Interviewer: The target is the RNA polymerase sigma factor 70 region 4 type 2 domain-containing protein from Enterobacterales.

Target sequence: MLNLDIFWKLRLMFPELTESQFQVLMFYAFGSDNESIADILGCSVVAIKKTLQRIKQDLCIDKLETARIIYHSRIQTAMMAPDDFPKKYYEAMNKK

Starting nanobody, the first reference, with each chain numbered straight through from its first residue: QVQLQESGGGLVQAGGSLRLSCAASGRIFTAYAMGWFRQAPGKEREFVAAITGLDLITKYVDSVKGRFTISRDNSKNTVYLEMNSLKPEDTAVYYCGAQHLIDDYSLDSFEPDYWGQGTQVTVSS

The two are predicted to dock like this:
């Protein structure tokens, strides 16, 4: 969050998601409850709950808890990989 | 709440250039699509340009394509409108707007929730 290059790098690791879904997932994965996410992002709790269900659909998972595992796994991979890995990941996922 | 402050308006000759700025405060800036509307005297406010938060996808009204460029600097919480090749028809009050990005968001439905006070742009012939 302090470094825009790192923030953009992390966004590239979630090509399945919209930019708004990515921001919701980020706060969710750090343990924020739905009311806190809604307050931080400036929207309703209903909107947050709806977005979390769409994240499940777009990540092709059954449990929202799995989204946290995917988030931290991909973030850890991005942080340990070469600097150009997130861009290559994004391009590979969008091509199929 | 999001507070928006425009600047950079003024009087310019036809063919000239201006750069408008809009500083935002309050909420997380990347959670908002940002854009510009304009309103000429006796006319309805019309869409000019918009840009999304992280992916920086842009949309322009046809009459300004190739002449105007929207951009944003998320480190400064600021959106810009660079206006080149200005025409007298561009004379208007320009308003900065912010819309919260939602799932399934598209700039086709850009309808700001928050507005600035506006800045006057006057293009003389």
């Amino acid at each position: 969050m302090l470094n825009l290059d790192i923030f953009w790098k992390l966004r590239l690791m979630f090509p399945e998601l919209t930019e708004s879904q990515f921001q919701v997932l980020m706060f969710y994965a750090f343990g924020s409850d739905n009311e806190s996410i809604a307050d931080i992002l400036g929207c309703s709790v209903v909107a947050i709950k709806k977005t979390l269900q769409r994240i499940k659909q777009d990540l092709c998972i059954d449990k929202l808890e799995t989204a946290r595992i995917i988030y931290h796994s991909r973030i850890q991979t991005a942080m340990m990989a070469p600097d150009d890995f997130p861009k290559k990941y994004y391009e590979a996922m969008n091509k199929k | 709440q999001v507070q928006l402050q425009e600047s950079g308006g003024g009087l310019v000759q036809a063919g000239g250039s201006l750069r408008l700025s809009c500083a935002a405060s309050g909420r997380i800036f990347t959670a908002y699509a940002m854009g510009w509307f304009r309103q000429a005297p006796g006319k309805e406010r019309e869409f000019v340009a918009a840009i999304t938060g992280l992916d920086l996808i842009t949309k322009y009204v046809d009459s300004v394509k190739g002449r105007f460029t929207i951009s944003r600097d998320n480190s400064k919480n600021t959106v810009y409108l660079e206006m080149n090749s200005l025409k007298p028809e561009d004379t208007a009050v320009y308003y900065c707007g912010a819309q919260h990005l939602i799932d399934d968001y598209s700039l086709d439905s850009f309808e700001p929730d928050y507005w600035g006070q506006g800045t006057q742009v006057t293009v003389s012939s």

Designer: Everything I say about structure, and about binding going up, down or nowhere, is a computed estimate, not a measurement.

Interviewer: The first mutant carries two changes, I28T in CDR1 and D103P in CDR3. Is it predicted to bind more tightly than the reference?

Designer: In the reference, I28 rests against target F27 and I40, while D103 hydrogen-bonds to target Q21 and forms a salt bridge with target R54. The answer is no: predicted affinity is greatly diminished, so the reference stays. The model finds no reliable placement for the mutant, so there are no new contacts to read. Proline has no charge to offer R54, and threonine is more polar than isoleucine beside F27; either could plausibly contribute, but the pair can't be separated.

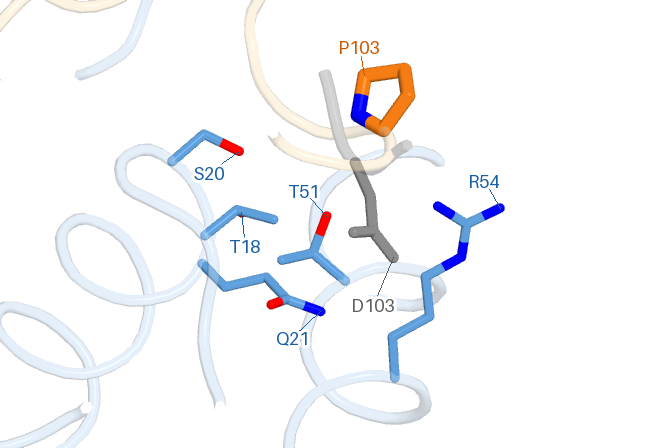
Close-up of D103P near target Q21 and R54, with the old side chain in gray, the new one in orange and the target's residues in blue. Here and below, any dashes link polar atoms that lie close in one sampled model; the text counts only contacts that most of the models share.

Interviewer: Next is a single change in CDR2, L54W. Would that be a gain or a loss for binding?

Designer: L54 sits among target F7, E19 and Q23, and its backbone hydrogen-bonds to E19. Tryptophan there is a loss, and a large one by prediction. The reference is unchanged. No trustworthy pose comes back, so the contacts can't explain the result. One inference is size: tryptophan is much bulkier than leucine and may not fit the space leucine fills.

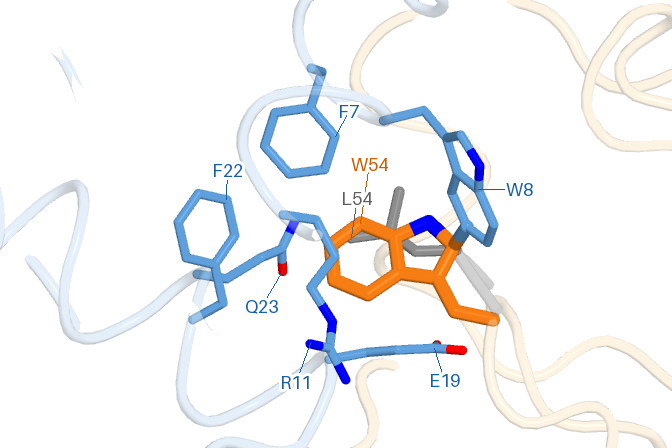
Close-up of L54W beside target F7, W8, E19 and Q23.

Interviewer: Then L54V and D55V together, neighbours in CDR2. Would they hurt the nanobody's grip on the target?

Designer: L54 has the contacts I just described. D55 forms a salt bridge with target R11, and its backbone hydrogen-bonds to target E19, although its own negative charge lies close to that glutamate. Yes, the pair is expected to weaken binding severely, and neither change is kept. The interface isn't resolved with any confidence. Valine can't form the salt bridge to R11, which probably matters, but this mutant doesn't show how the damage divides between the two positions.

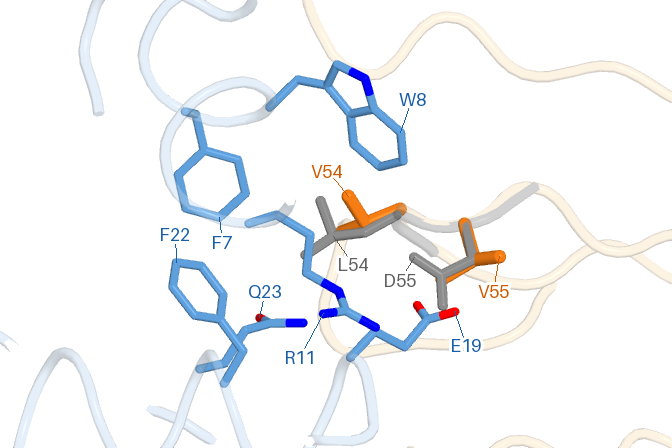
Close-up of L54V and D55V, laid onto the reference's pose, near target F7, R11 and E19.

Interviewer: A31G in CDR1 with G53D in CDR2: is that combination favourable for binding the target?

Designer: A31 only grazes target Q23 and L41. G53 has no side chain, but its backbone hydrogen-bonds to target E19. The combination is unfavourable, with a far weaker predicted result, so the reference holds. Again there's no dependable pose. A plausible reason is charge, since G53D places a second acid near E19, but A31G came along with it and can't be cleared.

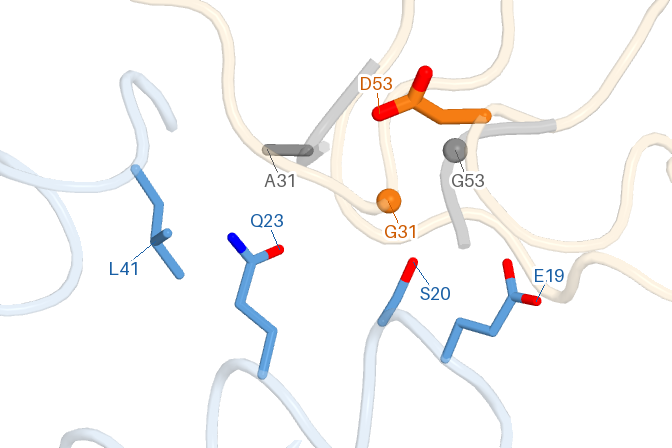
Close-up of A31G and G53D near target E19, Q23 and L41.

Interviewer: What about G53T with L54V? Does that mutant show better predicted affinity than the reference?

Designer: These are the two neighbours already discussed: G53 with its backbone hydrogen bond to target E19, and L54 against target F7, E19 and Q23. Predicted affinity isn't better; it drops a long way, and both changes are dropped. The model can't place this mutant securely either. Valine is smaller than leucine and may fill the space less well, while threonine adds bulk where glycine had none. The two effects remain tangled.

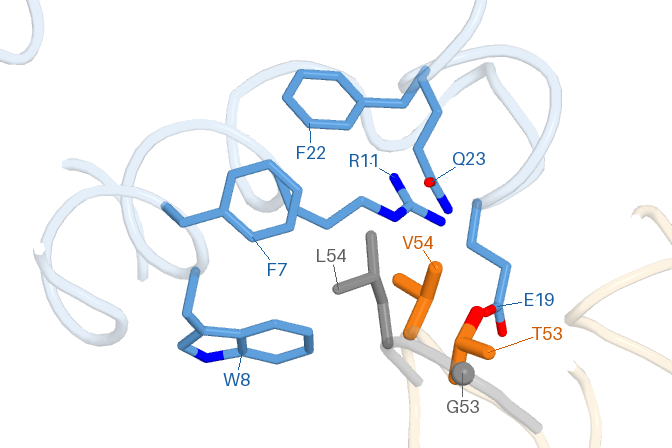
Close-up of G53T and L54V, laid onto the reference's pose, near target F7, E19 and Q23.

Interviewer: Now R27I in CDR1 and L101F in CDR3. Gain or loss?

Designer: R27 is busy: its side chain forms a salt bridge with target D39, hydrogen-bonds to that residue's backbone, and lies against target G42. L101 touches target E19. Together the changes are a heavy predicted loss, and the reference stands. No new contacts can be trusted. Isoleucine has no charge to pair with D39, which is a likely part of the problem, though L101F may share the blame.

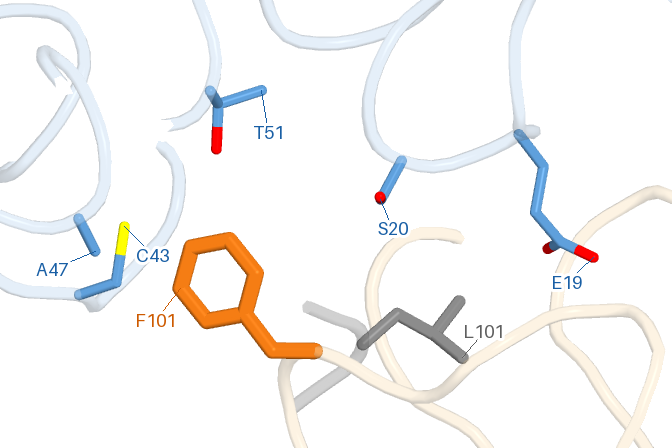
Close-up of L101F, laid onto the reference's pose, near target E19, S20 and A47.

Interviewer: D55R and D103L remove two acids at once. Would that hurt the grip?

Designer: D55 pairs with target R11, and D103 pairs with target R54 while also hydrogen-bonding to target Q21. Yes, the model expects much weaker binding, so both acids stay in the reference. It offers no firm pose for the mutant. Charge is the natural inference: arginine at 55 would face R11 with like charge, and leucine at 103 can't pair with R54. The separate contributions are unknown.

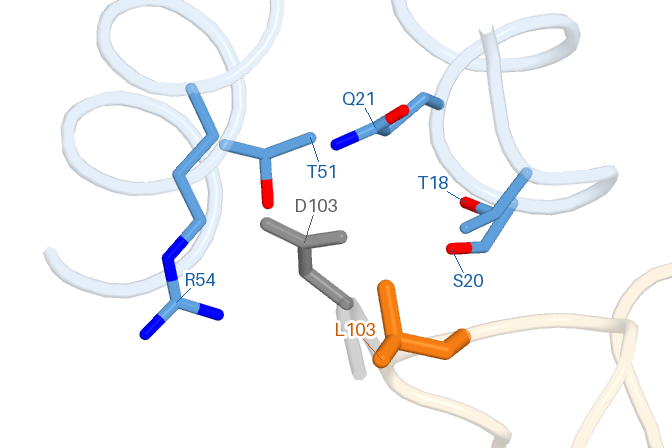
Close-up of D103L, laid onto the reference's pose, near target Q21 and R54.

Interviewer: Back to CDR1 with a single change, I28L. Is it favourable?

Designer: I28 touches target F27 and I40. The change is favourable, with a clear predicted improvement, and I28L is carried forward in the new reference. L28 keeps F27 but no longer reaches I40, and elsewhere L54 picks up contact with target W8. Leucine is as greasy as isoleucine and equal in size but branches differently, so a slightly better fit is a fair guess. The contact changes alone don't prove it.

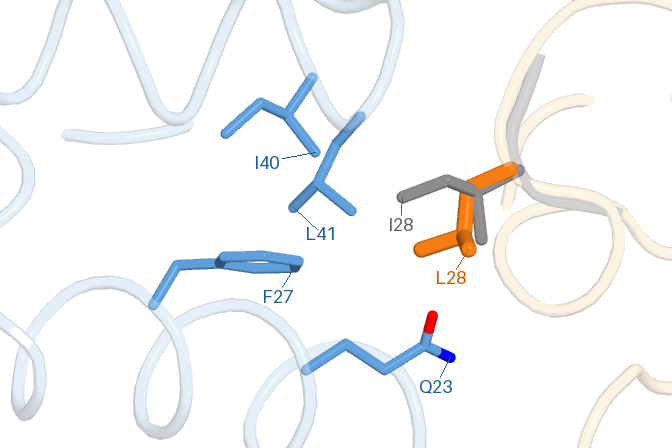
Close-up of I28L near target F27 and I40.

Interviewer: On that new reference, L56G and D103G, both to glycine. Do they enhance predicted affinity?

Designer: L56, in CDR2, has no steady contact with the target. D103 still pairs with target R54, and its backbone now hydrogen-bonds to target S20. Predicted affinity is not enhanced but sharply reduced, and the reference keeps both residues. The mutant's pose is too uncertain to interpret. Losing the acid's charge near R54 may contribute, but L56G can't be excluded, even though L56 hardly seems involved.

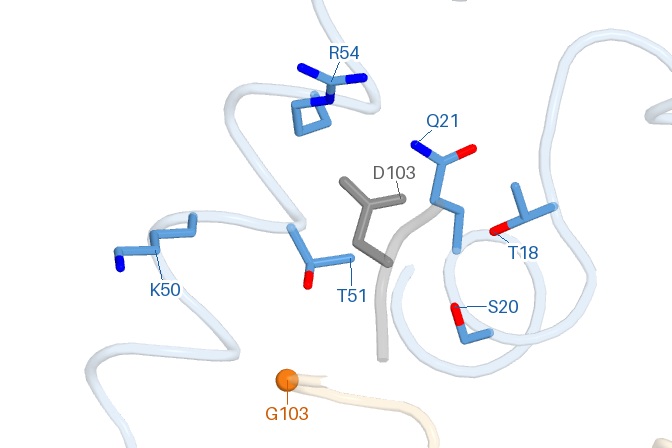
Close-up of D103G, laid onto the reference's pose, near target S20, K50 and R54.

Interviewer: H100N and D113Q, both in CDR3: a gain or a loss?

Designer: H100's side chain hydrogen-bonds to the backbone of target L41 and rests against L41, G42 and C43. D113 has no steady target contact. The pair is a plain predicted gain, and both changes join the reference. N100's side chain now hydrogen-bonds to the backbone of both L41 and G42, which suits a small polar residue. Around it, A31 and I102 gain contact with L41, and L101 with S20, while N74 loses L4. Q113 still touches nothing steadily, though its share of the gain isn't isolated.

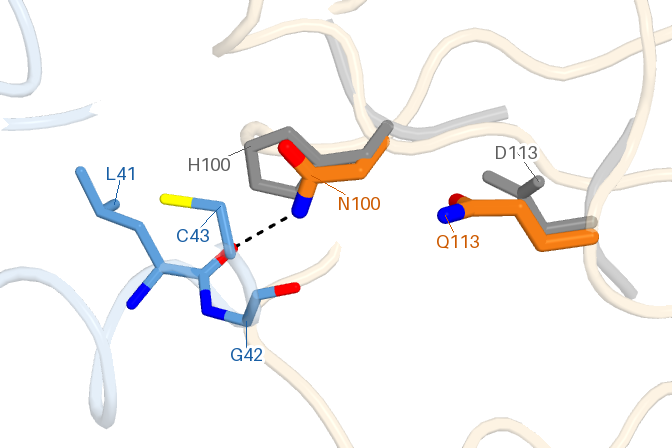
Close-up of H100N and D113Q near target L41, G42 and C43.

Interviewer: D103G returns, this time alone. Would it hurt the grip?

Designer: In the current reference, D103 lies against target A47 and no longer shows its salt bridge to R54. Binding is predicted to hold steady, about level with the reference, which stays as it is. G103 gives up the A47 contact and makes a backbone hydrogen bond to target S20. With no salt bridge left to lose, the acid may simply matter less here. That casts some suspicion on L56G in the earlier pair, but the references differ, so it isn't proof.

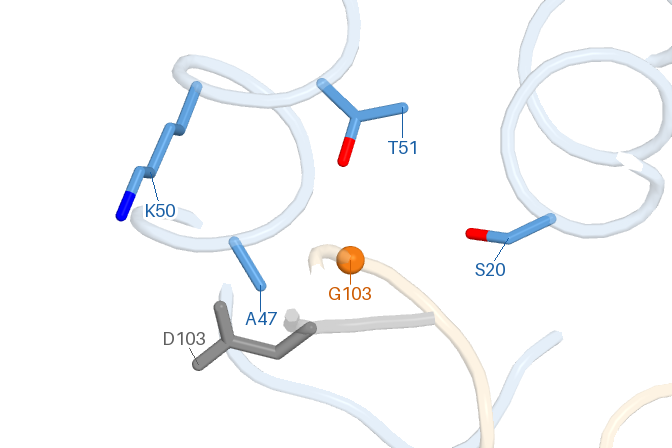
Close-up of D103G on its own near target S20 and A47.

Interviewer: L101G and I102T, side by side in CDR3. Are they favourable?

Designer: L101 touches target E19 and S20, and I102 sits against target S20, L41 and C43. The two changes are unfavourable, with a large predicted drop, so neither is adopted. There's no pose worth reading. Glycine removes a side chain and threonine is more polar than isoleucine, so lost greasy contact is the likely theme, without saying which position matters more.

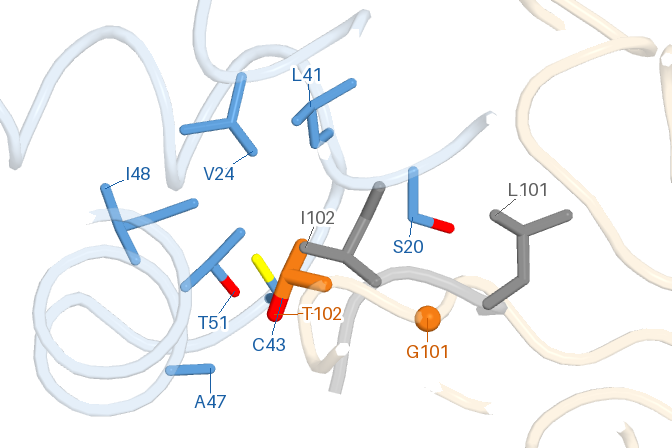
Close-up of L101G and I102T near target S20, L41 and C43.

Interviewer: G53N with D104E: does this mutant outdo the reference in predicted affinity?

Designer: G53 still offers its backbone hydrogen bond to target E19, and D104 forms salt bridges with target K50 and R54. The mutant falls far short in the prediction, and the reference remains. Its placement is unresolved. Glutamate keeps the negative charge but is longer, while asparagine adds a side chain at 53. Either could disturb the fit, and the data don't choose between them.

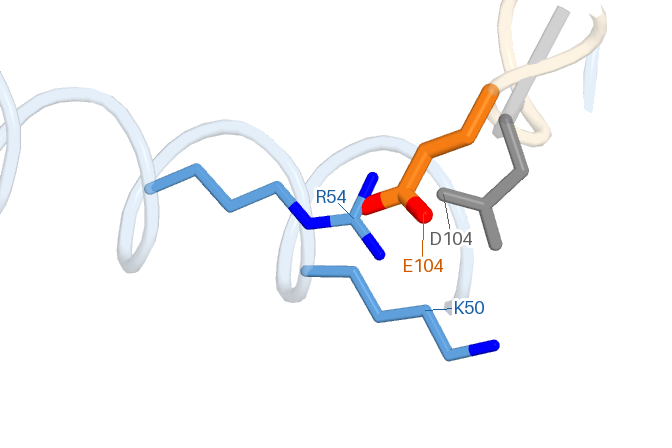
Close-up of D104E, laid onto the reference's pose, near target K50 and R54.

Interviewer: R27Y alone, then. Gain or loss?

Designer: R27 holds target D39 by salt bridge and by a hydrogen bond to its backbone, and it touches target G42. Tyrosine is a large predicted loss, so R27 stays. This time there are contacts to read: Y27 rests against target I40 and I102 gains V24, but L101 lets go of E19. The new greasy contact apparently doesn't repay the lost charge pairing with D39.

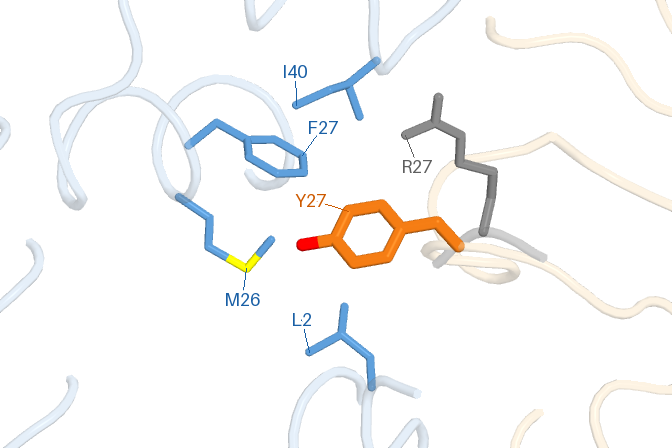
Close-up of R27Y, with the reference laid onto the mutant's pose, near target F27 and I40.

Interviewer: L28I goes back to isoleucine, paired with L56R. Would that hurt?

Designer: L28 touches target F27, and L56 just brushes target E19. Yes, predicted binding weakens greatly, and both leucines remain in the reference. No confident interface emerges. Arginine has the right charge for E19, so simple charge logic doesn't explain the result. The starting nanobody had I28 too, which hints that L56R may carry much of the cost, but that's only a hint.

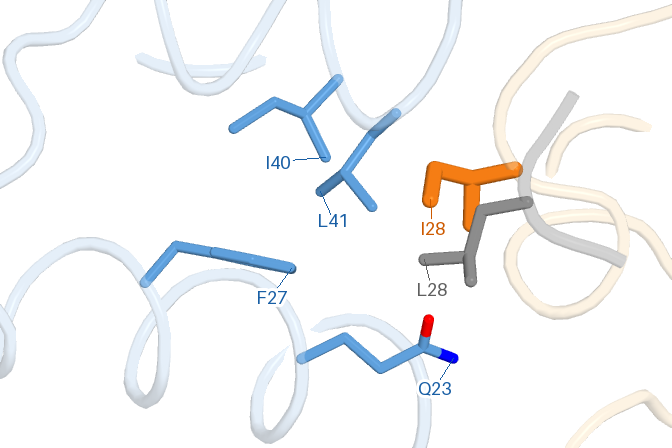
Close-up of L28I near target F27 and I40.

Interviewer: D55V on its own: favourable or not?

Designer: D55 pairs with target R11 and hydrogen-bonds through its backbone to target E19. The change is unfavourable, with a severe predicted loss, and D55 is retained. The mutant's contacts can't be read, but here nothing else changed. Losing the negative charge opposite R11 is the simplest inference.

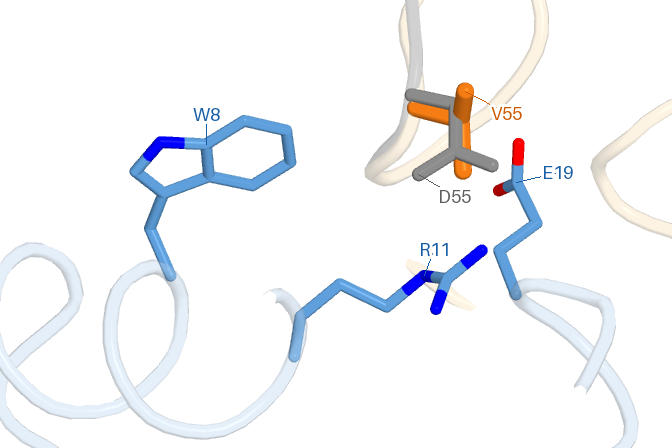
Close-up of D55V, laid onto the reference's pose, near target R11 and E19.

Interviewer: T30L and N100A both swap polar for greasy. Is predicted affinity enhanced?

Designer: T30 hydrogen-bonds to target Q23 through both side chain and backbone, and touches target F7. N100's side chain hydrogen-bonds to the backbone of L41 and G42. Affinity is predicted to be much diminished, and the reference doesn't move. L30 keeps F7 and the backbone bond and adds L4, while A100 merely skims L41 and G42. R27, A31 and I102 each lose a contact, though D103 gains R54. The lost side-chain hydrogen bonds probably outweigh the added grease, but the two changes share the result.

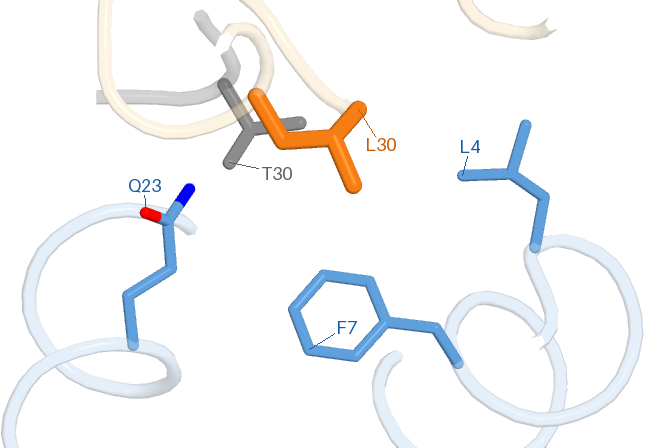
Close-up of T30L near target L4, F7 and Q23.

Interviewer: And Y32L in CDR1: gain or loss?

Designer: Y32 makes only slight contact with target L41 and G42. Even so, leucine is a large predicted loss, and Y32 stays. The whole nanobody settles differently: L32 touches nothing steadily, and R27 loses both D39 and G42. F29 gains I40, T30 gains F27, and A31 gains a backbone hydrogen bond to Q23. Y32 may therefore matter mostly for supporting the loop, an inference from how much moves around it.

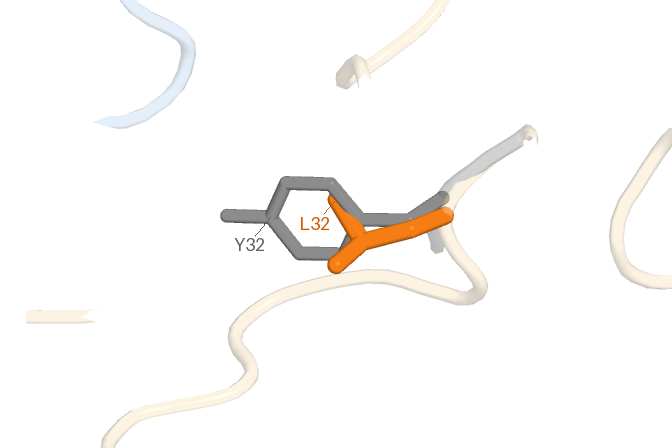
Close-up of Y32L, with the reference laid onto the mutant's pose and no target residue near enough to be drawn.

Interviewer: Which design ends up as the overall best?

Designer: The one carrying I28L, H100N and D113Q. It is predicted to bind far better than the starting nanobody, though confidence in its modelled interface is only moderate.

Final sequence: QVQLQESGGGLVQAGGSLRLSCAASGRLFTAYAMGWFRQAPGKEREFVAAITGLDLITKYVDSVKGRFTISRDNSKNTVYLEMNSLKPEDTAVYYCGAQNLIDDYSLDSFEPQYWGQGTQVTVSS

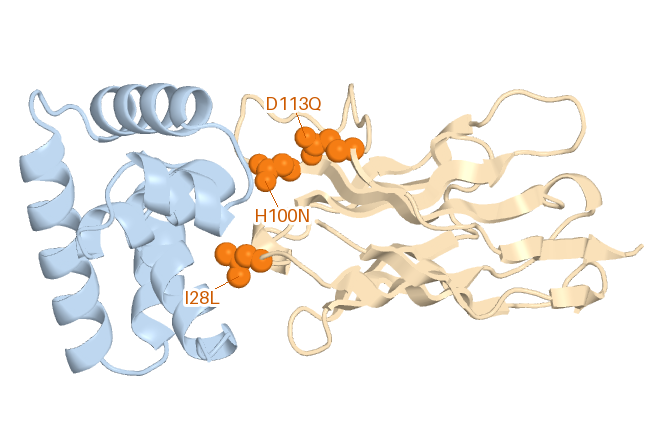
The whole final complex, with the target in pale blue, the nanobody in pale orange and the changed side chains as orange spheres.

Interviewer: So what does this target want from a binder?

Designer: The predictions favor matched charges around a greasy centre. Position 27 wants a positive side chain for target D39; tyrosine alone fails there. Position 55 wants an acid for target R11; valine alone fails. D104 faces K50 and R54, so an acid makes sense, but glutamate was tried only alongside G53N.

For the greasy part, leucine suits 54, among target F7, W8 and F22. Tryptophan fails alone, and valine fails in both pairs. Leucine also suits 28, against F27. Keeping L101 and I102 greasy looks sensible, though they were never tested separately.

Position 100 favors a small polar residue that can reach the backbone of L41 and G42, with the caution that H100N arrived with D113Q. T30's bond to Q23 looks worth keeping, on similarly shared evidence. Glycine at 53 is the safe choice: aspartate, threonine and asparagine all accompany large losses, always with a partner. Y32 deserves protection despite its slight contact, and L56 some caution. Position 103 is more forgiving, since glycine alone is neutral in the later reference.

What to avoid, then, is stripping charge from 27 or 55, resizing L54, or assuming that a residue with few contacts is free to change.